The target is an F-box associated domain-containing protein from Brassica, possibly a single domain of it.

Target sequence: MNCLCVVENVIYACFKSSGLMWFDTKLKLWRRLVDSDGKVIFYSFNAEKMAEYEGKLAVFWSQINTDHALMKMDIRCRMIALDRVGEEIRGKMSGLVLWPHVRMTLL

Starting binder sequence: NSLHEEFIKKAKRKLKKYYKRRKKAIKKSGKSKKEKKKLLKRAKKAFKRRNKDLGESSEENFYEMLRNQ

Here is the predicted structure of the unmutated complex.
Amino acid sequence: MNCLCVVENVIYACFKSSGLMWFDTKLKLWRRLVDSDGKVIFYSFNAEKMAEYEGKLAVFWSQINTDHALMKMDIRCRMIALDRVGEEIRGKMSGLVLWPHVRMTLL
Amino acid sequence: NSLHEEFIKKAKRKLKKYYKRRKKAIKKSGKSKKEKKKLLKRAKKAFKRRNKDLGESSEENFYEMLRNQ
């Protein structure tokens, strides 16, 4: 588990080797965040931080620039739209957002 | 403390931070005093309910989520 975030009263978590989860308060258990096709979202990346942005889930991770001796960190961001369908929450991945290639600022 | 208990504590802290931000946003809004009071009461109720539900969360489900992938 790498990070936690609250969006519109729902808690989301990223588990290290799993995709994104959300806490179902009615069932009192964690459920995987899936898209409209039922496929698990964002299980390929180790999210380092999550935040709410305009009702969406912003997921951040870092990539080390392999251009030689410089250990620069590129910050990547993926936006996930959240939609409540019945008693479930579904996600929709949007375009990748690249943060500036400067020293990391804490979020 | 177990791994599950530590995770629940972290989740409760995030929920409390969210609640505090929501309270500040309501207080800073341009809404009437009456509307602010209603929204603050609603936010507190939701926070208390969510906090309780986290404490009652399934430990078995938590470990199942950790095992996969």
């Amino acid at each position: 588990m790498n990070c936690l975030c609250v969006v519109e009263n729902v808690i989301y978590a990223c588990f290290k080797s799993s995709g994104l989860m959300w806490f179902d308060t009615k069932l009192k258990l964690w459920r995987r965040l899936v898209d409209s096709d039922g496929k698990v979202i964002f299980y390929s990346f180790n999210a380092e931080k999550m935040a709410e942005y305009e009702g969406k889930l912003a997921v951040f991770w870092s990539q080390i620039n392999t251009d030689h001796a410089l250990m620069k960190m590129d910050i990547r961001c993926r936006m996930i739209a959240l939609d409540r369908v019945g008693e479930e929450i579904r996600g929709k991945m949007s375009g990748l957002v690249l943060w500036p290639h400067v020293r990391m600022t804490l979020l | 403390n177990s791994l599950h208990e530590e995770f629940i504590k972290k989740a409760k802290r995030k929920l409390k931070k969210y609640y505090k931000r929501r309270k500040k946003a309501i207080k800073k809004s341009g809404k009437s005093k009456k509307e602010k009071k209603k929204l603050l009461k609603r936010a507190k109720k939701a926070f208390k309910r969510r906090n309780k539900d986290l404490g009652e969360s399934s430990e078995e489900n938590f470990y199942e989520m950790l095992r996969n992938q």

All structures and binding effects described here come from computation, not measurement.

The first mutant, Asn61→Gln, likely makes the binder much looser in the prediction than the starting design, which serves as the reference (the best design so far). Asn61, in the binder's third helix, lies against the target's Leu29 and Trp30 and hydrogen-bonds to the Trp30 backbone. Glutamine keeps the amide and adds one methylene, yet the mutant cannot be placed on the target with confidence. The contacts do not explain so large an effect.

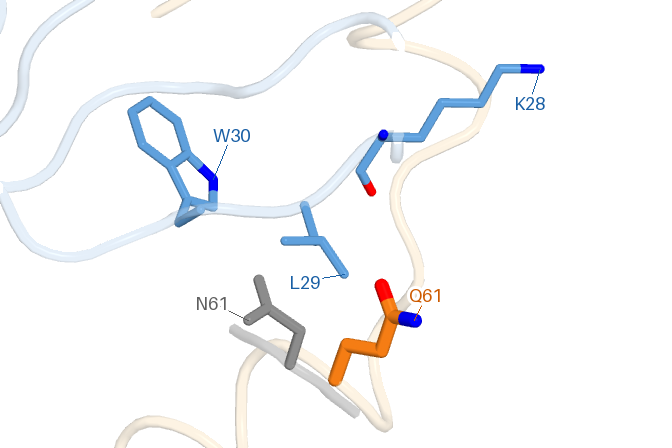
Asn61→Gln laid onto the earlier design's pose near the target's Lys28, Leu29 and Trp30, with the old side chain gray, the new one orange and target residues blue. These views use one predicted model apiece and draw its polar contacts as dashes; the description keeps to bonds found in a majority of the models.

In the Lys14→Ile mutant, the binder's predicted hold on the target is far weaker. Lys14, in the first helix, rests against the target's Leu4, a strand residue. With isoleucine, no reliable binding arrangement emerges. A hydrophobic neighbor might seem ideal for leucine, but isoleucine branches close to the backbone and may fit poorly where a flexible chain can adapt.

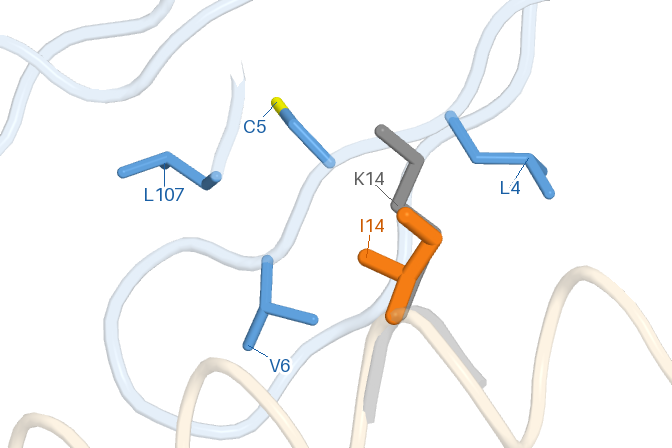
Lys14→Ile beside the target's Leu4, Cys5, Val6 and Leu107.

Here Lys14→Arg raises predicted binding. Arginine leans on the target's Leu4 just as lysine does, so the contacts offer no clear cause. It preserves the positive charge and flexible stem while ending in a broader group with more hydrogen-bond donors, which may suit the site. This mutant becomes the reference.

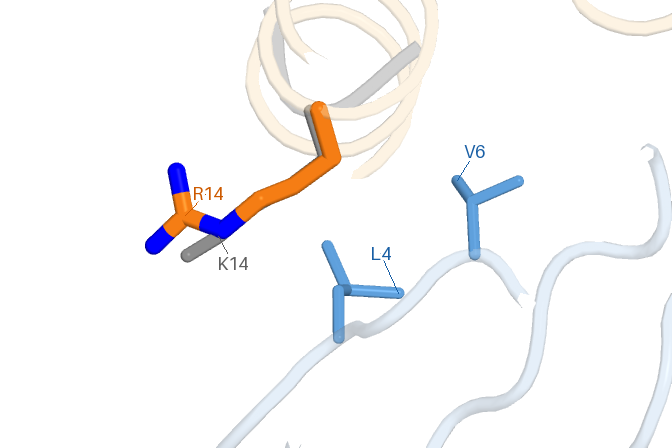
Lys14→Arg beside the target's Leu4 and Val6.

According to the prediction, the Asn61→Lys mutant binds the target much worse than the reference. Asparagine's hydrogen bond to the target's Trp30 backbone and its contact with Leu29 and Trp30 give way to an uncertain placement of the whole binder. A long, charged side chain may be a poor substitute for a neutral amide against this strand.

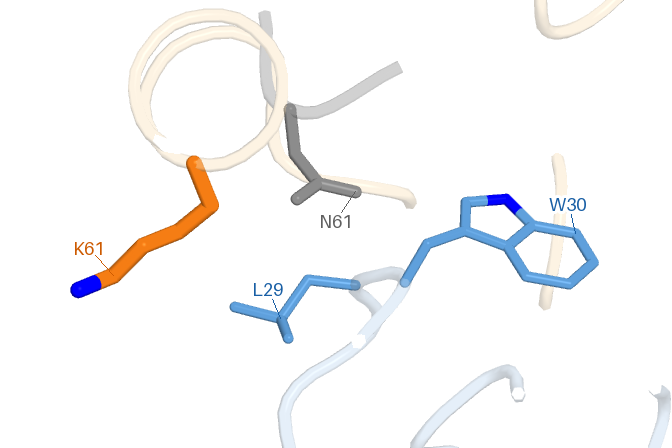
Asn61→Lys beside the target's Leu29 and Trp30.

The Phe62→Ile mutant is predicted to bind far worse. Phe62, in the binder's third helix, meets the target's Phe15, a loop residue, and without it no convincing complex forms in the model. Both side chains are hydrophobic, so the loss probably concerns shape: isoleucine lacks the reach and flat face that one aromatic ring offers another.

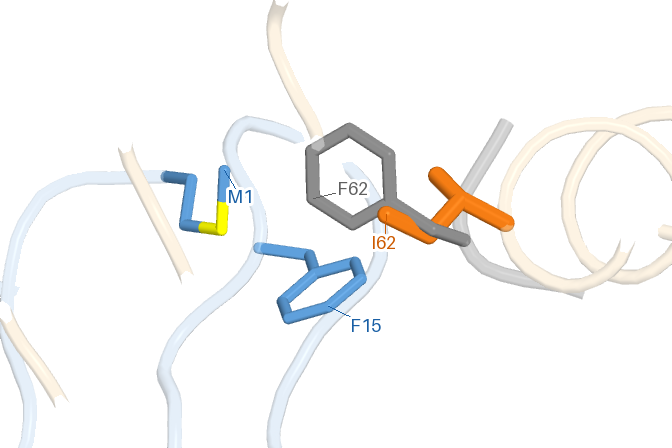
Phe62→Ile laid onto the earlier design's pose, near the target's Met1 and Phe15.

Asn61→Val is expected to make the binder much looser than the reference. The mutant has no well-defined position on the target. Valine's side chain cannot reproduce asparagine's hydrogen bond to the target's Trp30 backbone, and its branched shape is a mediocre fit for a helix. Either could outweigh any hydrophobic contact it might offer the target's Leu29.

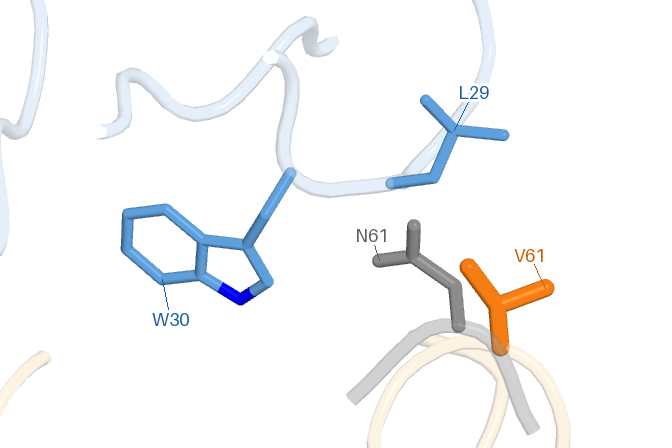
Asn61→Val laid onto the earlier design's pose, near the target's Leu29 and Trp30.

In the Leu54→Ala mutant, the modelled hold on the target is much weaker. Leu54 extends from the binder's second helix to the target's Ile11 and Phe23, hydrophobic residues on strands. Once it is trimmed to a methyl group, the binder's placement becomes unreliable. Alanine is comfortable in helices, so the likelier problem is the nonpolar surface it leaves uncovered.

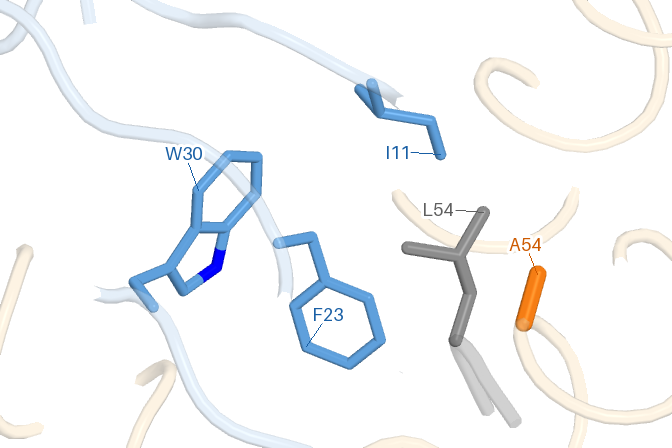
Leu54→Ala beside the target's Ile11, Phe23 and Trp30.

Here Met65→Val sharply lowers predicted binding. Met65, in the third helix, nestles against the target's Phe15 and Met21, while its backbone hydrogen-bonds to the target's Ser18. The valine mutant yields no trustworthy complex. Valine could in principle make the same backbone bond, which suggests that methionine's length and flexibility are what it fails to supply.

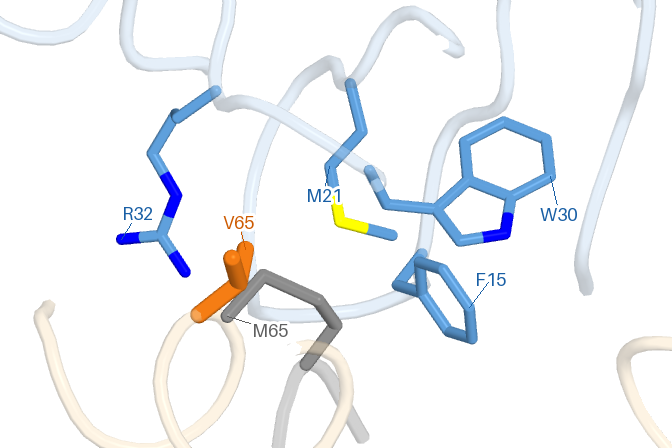
Met65→Val beside the target's Phe15, Met21, Trp30 and Arg32.

According to the prediction, the Phe7→Asp mutant binds far worse than the reference. Phe7, in the first helix, sits in a hydrophobic patch formed by the target's Leu4, Ala13, Phe15 and Trp30. With aspartate, the model finds no dependable way to seat the binder. The edit removes a large ring and brings a charge into nonpolar surroundings, and both are probably costly.

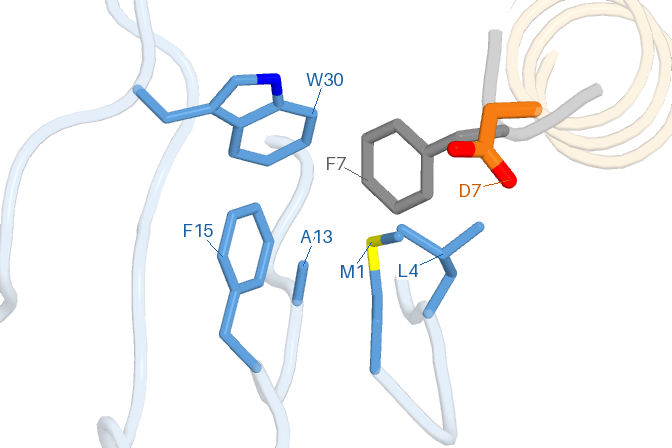
Phe7→Asp laid onto the earlier design's pose, near the target's Met1, Leu4, Ala13, Phe15 and Trp30.

The Leu66→Glu mutant binds the target better in the prediction. Leu66, late in the third helix, only grazes the target's Phe15 and Ser18. Glutamate settles against Phe15 and hydrogen-bonds to the target's Asn2, and the binder's Met65 gains contact with Ser18. This site seems to suit a side chain with a nonpolar stem and a polar tip. The new reference carries Lys14→Arg/Leu66→Glu.

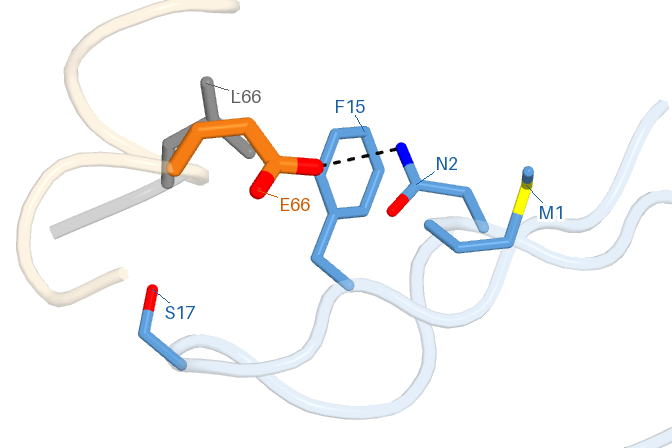
Leu66→Glu beside the target's Met1, Asn2, Phe15 and Ser17.

Asp53→Gln likely makes the binder far looser than the reference, going by the model. Asp53, in the second helix, touches the target's Thr25 and Lys28. Glutamine stays on Thr25 and hydrogen-bonds to its backbone but leaves Lys28, while the binder's Met65 gains a backbone-to-backbone bond with the target's Ser18. Added hydrogen bonds are thus no guarantee of improvement. Losing the negative charge near Lys28 may be the greater cost.

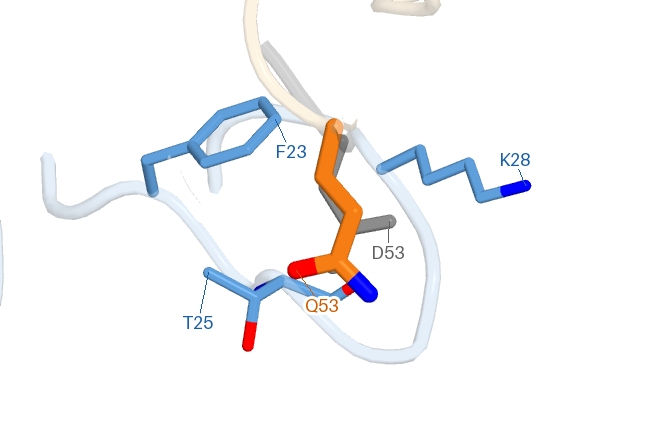
Asp53→Gln beside the target's Phe23, Thr25 and Lys28.

In the Phe7→Ile mutant, the computed hold on the target is much weaker. Phenylalanine spans the target's Asn2, Leu4, Ala13, Phe15 and Trp30, whereas isoleucine reaches only Phe15, and the binder shifts. Its Ala11 moves from the target's Leu4 to Met1, its Leu15 leaves the target's Ile11, and its Tyr18 loses a hydrogen bond to the target's Asn9 backbone. New contacts by the binder's Arg14 and Arg50 do not compensate. With aspartate also failing here, the patch appears to need the ring's size and shape as well as its hydrophobicity.

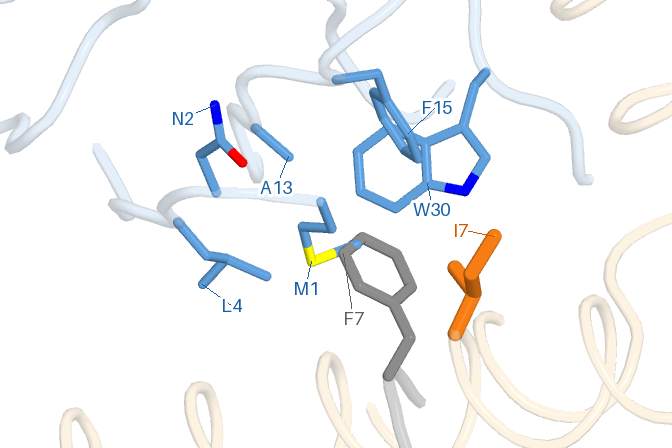
Phe7→Ile beside the target's Met1, Asn2, Leu4, Ala13, Phe15 and Trp30.

Here Asn61→Tyr greatly lowers predicted binding. In the reference, Asn61 touches the target's Leu29 and bonds to the Trp30 backbone, but with tyrosine the binding arrangement is uncertain. Tyrosine can form hydrogen bonds, though its hydroxyl lies at the far end of a rigid ring that may be too bulky for this space.

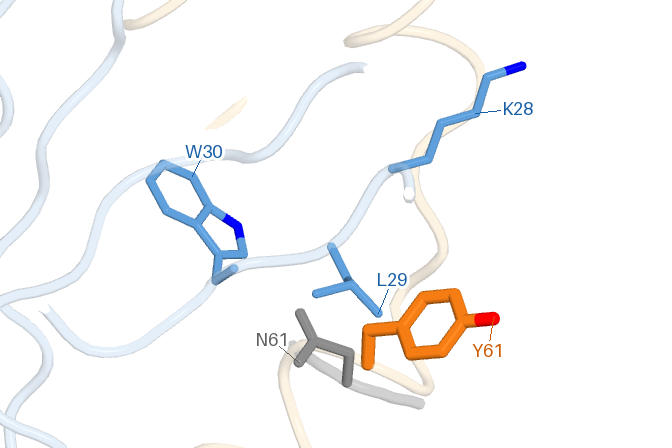
Asn61→Tyr beside the target's Lys28, Leu29 and Trp30.

According to the prediction, Asn61→Gln, now made on the Lys14→Arg/Leu66→Glu background, binds the target better than the reference. Glutamine keeps the hydrogen bond to the target's Trp30 backbone and rests on Trp30 instead of Leu29. The binder's Met65 now bonds backbone to backbone with the target's Ser17 and Ser18, and its Asp53 reaches the target's Phe23. In exchange, the binder's Leu15 leaves the target's Ile11, and its Ser58 loses a backbone bond to the target's Lys28.

The same edit fares very badly in the starting design, so its value seems to depend on its surroundings, though which earlier edit makes the difference is unresolved. The reference becomes Lys14→Arg/Asn61→Gln/Leu66→Glu.

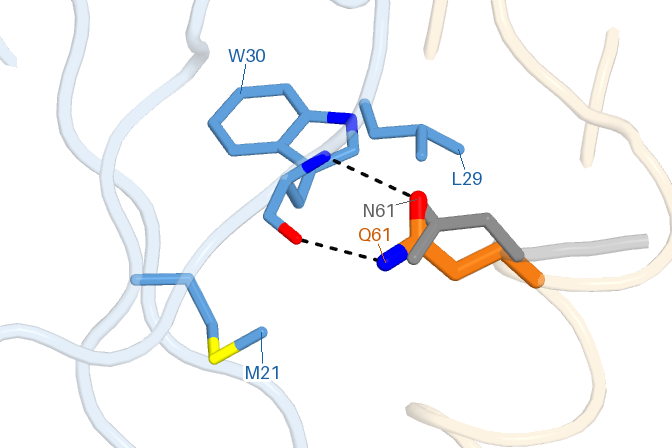
Asn61→Gln beside the target's Met21, Leu29 and Trp30.

The Arg50→Leu mutant is predicted to bind about as well as the reference. Arg50, in the second helix, touches the target's Asn9 and Thr25 and hydrogen-bonds to the Asn9 backbone. Leucine gives these up for the target's Phe23, and the binder's Glu56 packs less closely with the target's Lys28. The hydrophobic gain may roughly offset the losses. Arginine is kept.

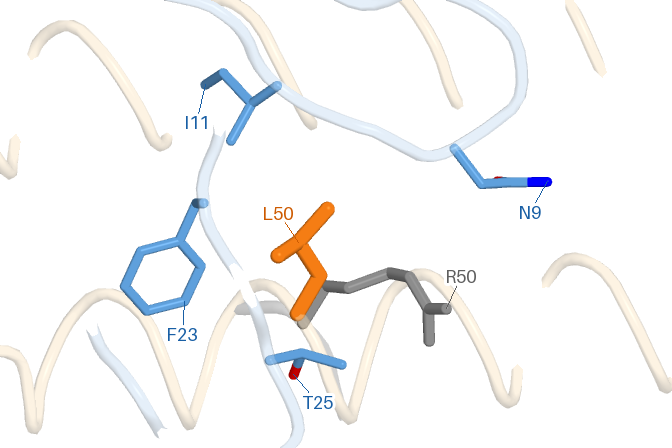
Arg50→Leu beside the target's Asn9, Ile11, Phe23 and Thr25.

Asn68→Glu is expected to make the binder neither tighter nor looser. Asn68, in the binder's C-terminal tail, only brushes the target's Lys16, while glutamate lies against it and forms a salt bridge. Exposed charge pairs often contribute little, because water already stabilizes both partners, and that may apply here. The edit is not carried forward.

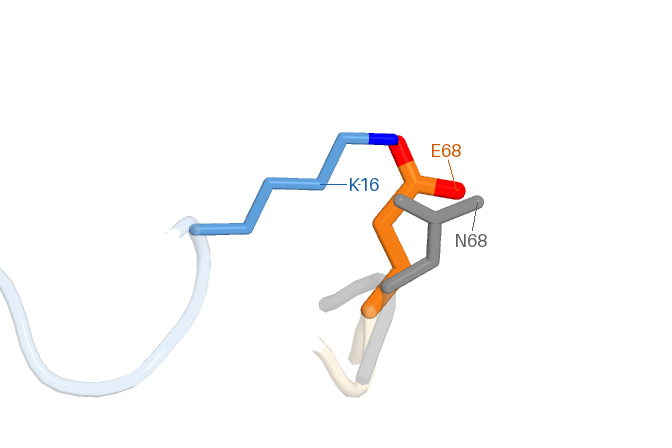
Asn68→Glu beside the target's Lys16.

In the Gln69→Asn mutant, the predicted hold on the target is essentially unchanged. This is the binder's terminal residue, and neither amide makes a lasting contact with the target, so shortening the side chain presumably has little to disturb. The reference keeps glutamine.

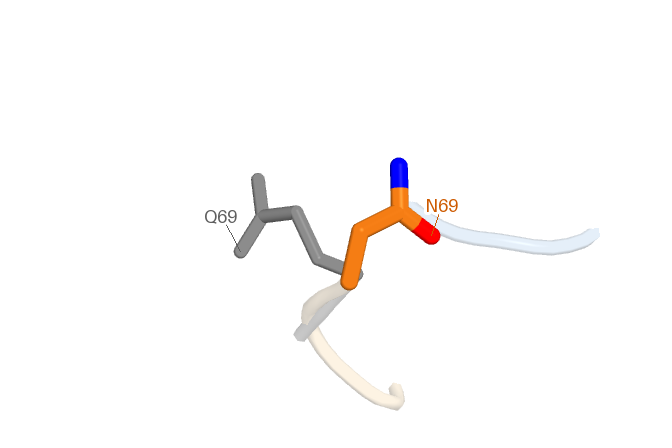
Gln69→Asn, with no target residue close enough to be drawn.

Here Arg14→Ala keeps predicted binding about steady. In the current reference, Arg14 lies against the target's Leu4 and hydrogen-bonds to its backbone, whereas alanine only skims Leu4 and Val6. Arginine's earlier benefit may matter less now that the binder's positions 61 and 66 have changed. Isoleucine's poor showing, on the starting background, could then reflect its branched shape more than a need for length or charge. Arginine stays.

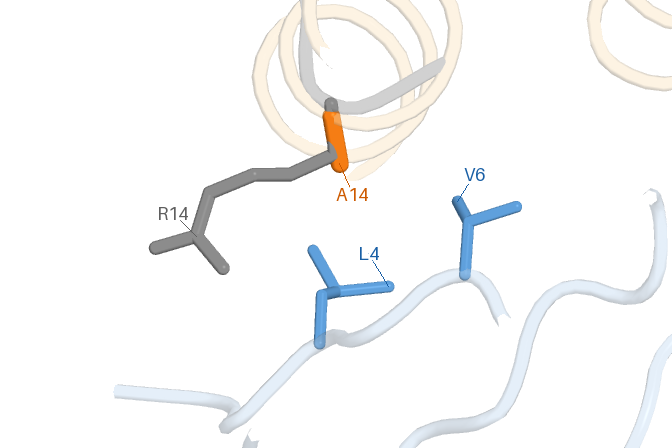
Arg14→Ala beside the target's Leu4 and Val6.

According to the prediction, the Leu15→Ala mutant binds much worse than the reference. Leu15, in the first helix, makes only glancing contact with the target's Val6, yet the alanine mutant has no credible placement. Its contact with the target does not account for this. Leucine may instead help hold the binder's helices together.

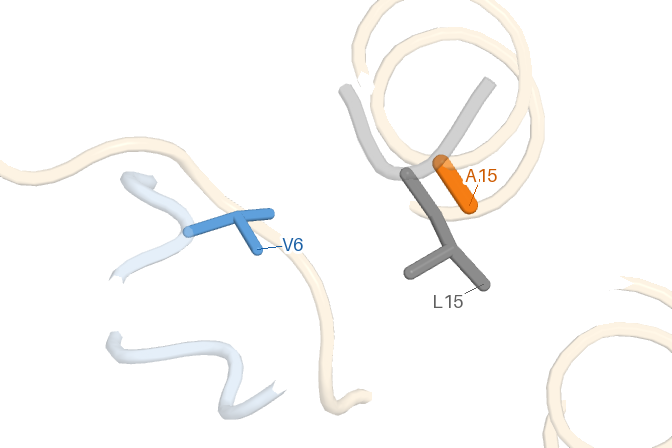
Leu15→Ala laid onto the earlier design's pose, near the target's Val6.

The best design overall is Lys14→Arg/Asn61→Gln/Leu66→Glu, which has a confidently modelled interface and is predicted to bind far better than the starting design.

Final binder sequence: NSLHEEFIKKAKRRLKKYYKRRKKAIKKSGKSKKEKKKLLKRAKKAFKRRNKDLGESSEEQFYEMERNQ

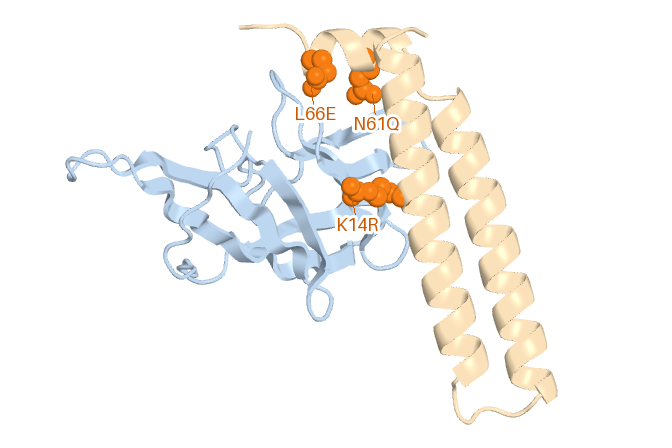
The whole final complex, with the target pale blue, the binder pale orange and the side chains that differ from the start as orange spheres.

The predictions favor a binder that covers this target's hydrophobic surface with well-fitted side chains. On the binder, that means an aromatic ring at 7 for the target's Leu4, Ala13, Phe15 and Trp30, and another at 62 for Phe15. It also means leucine at 54 for the target's Phe23, and a long, flexible methionine at 65 for Phe15, Met21 and Trp30. Leucine at binder position 15 is worth keeping despite its slight contact.

Around this core, the predictions favor particular polar groups. Binder position 61 needs an amide that bonds to the target's Trp30 backbone, with glutamine preferred only once Arg14 and Glu66 are present. Glutamate at 66 reaches the target's Asn2, and aspartate at 53 suits the neighborhood of the target's Lys28. Arginine at 14 helps early, although alanine later does about as well, and positions 50, 68 and 69 tolerate the replacements tried.

The edits to avoid, on these predictions, are those that shrink the hydrophobic anchors, put a charge at binder position 7, replace the acid at 53 with glutamine, or swap the amide at 61 for a charged, branched or aromatic side chain. Isoleucine or valine fares poorly at every helical position where it is tried.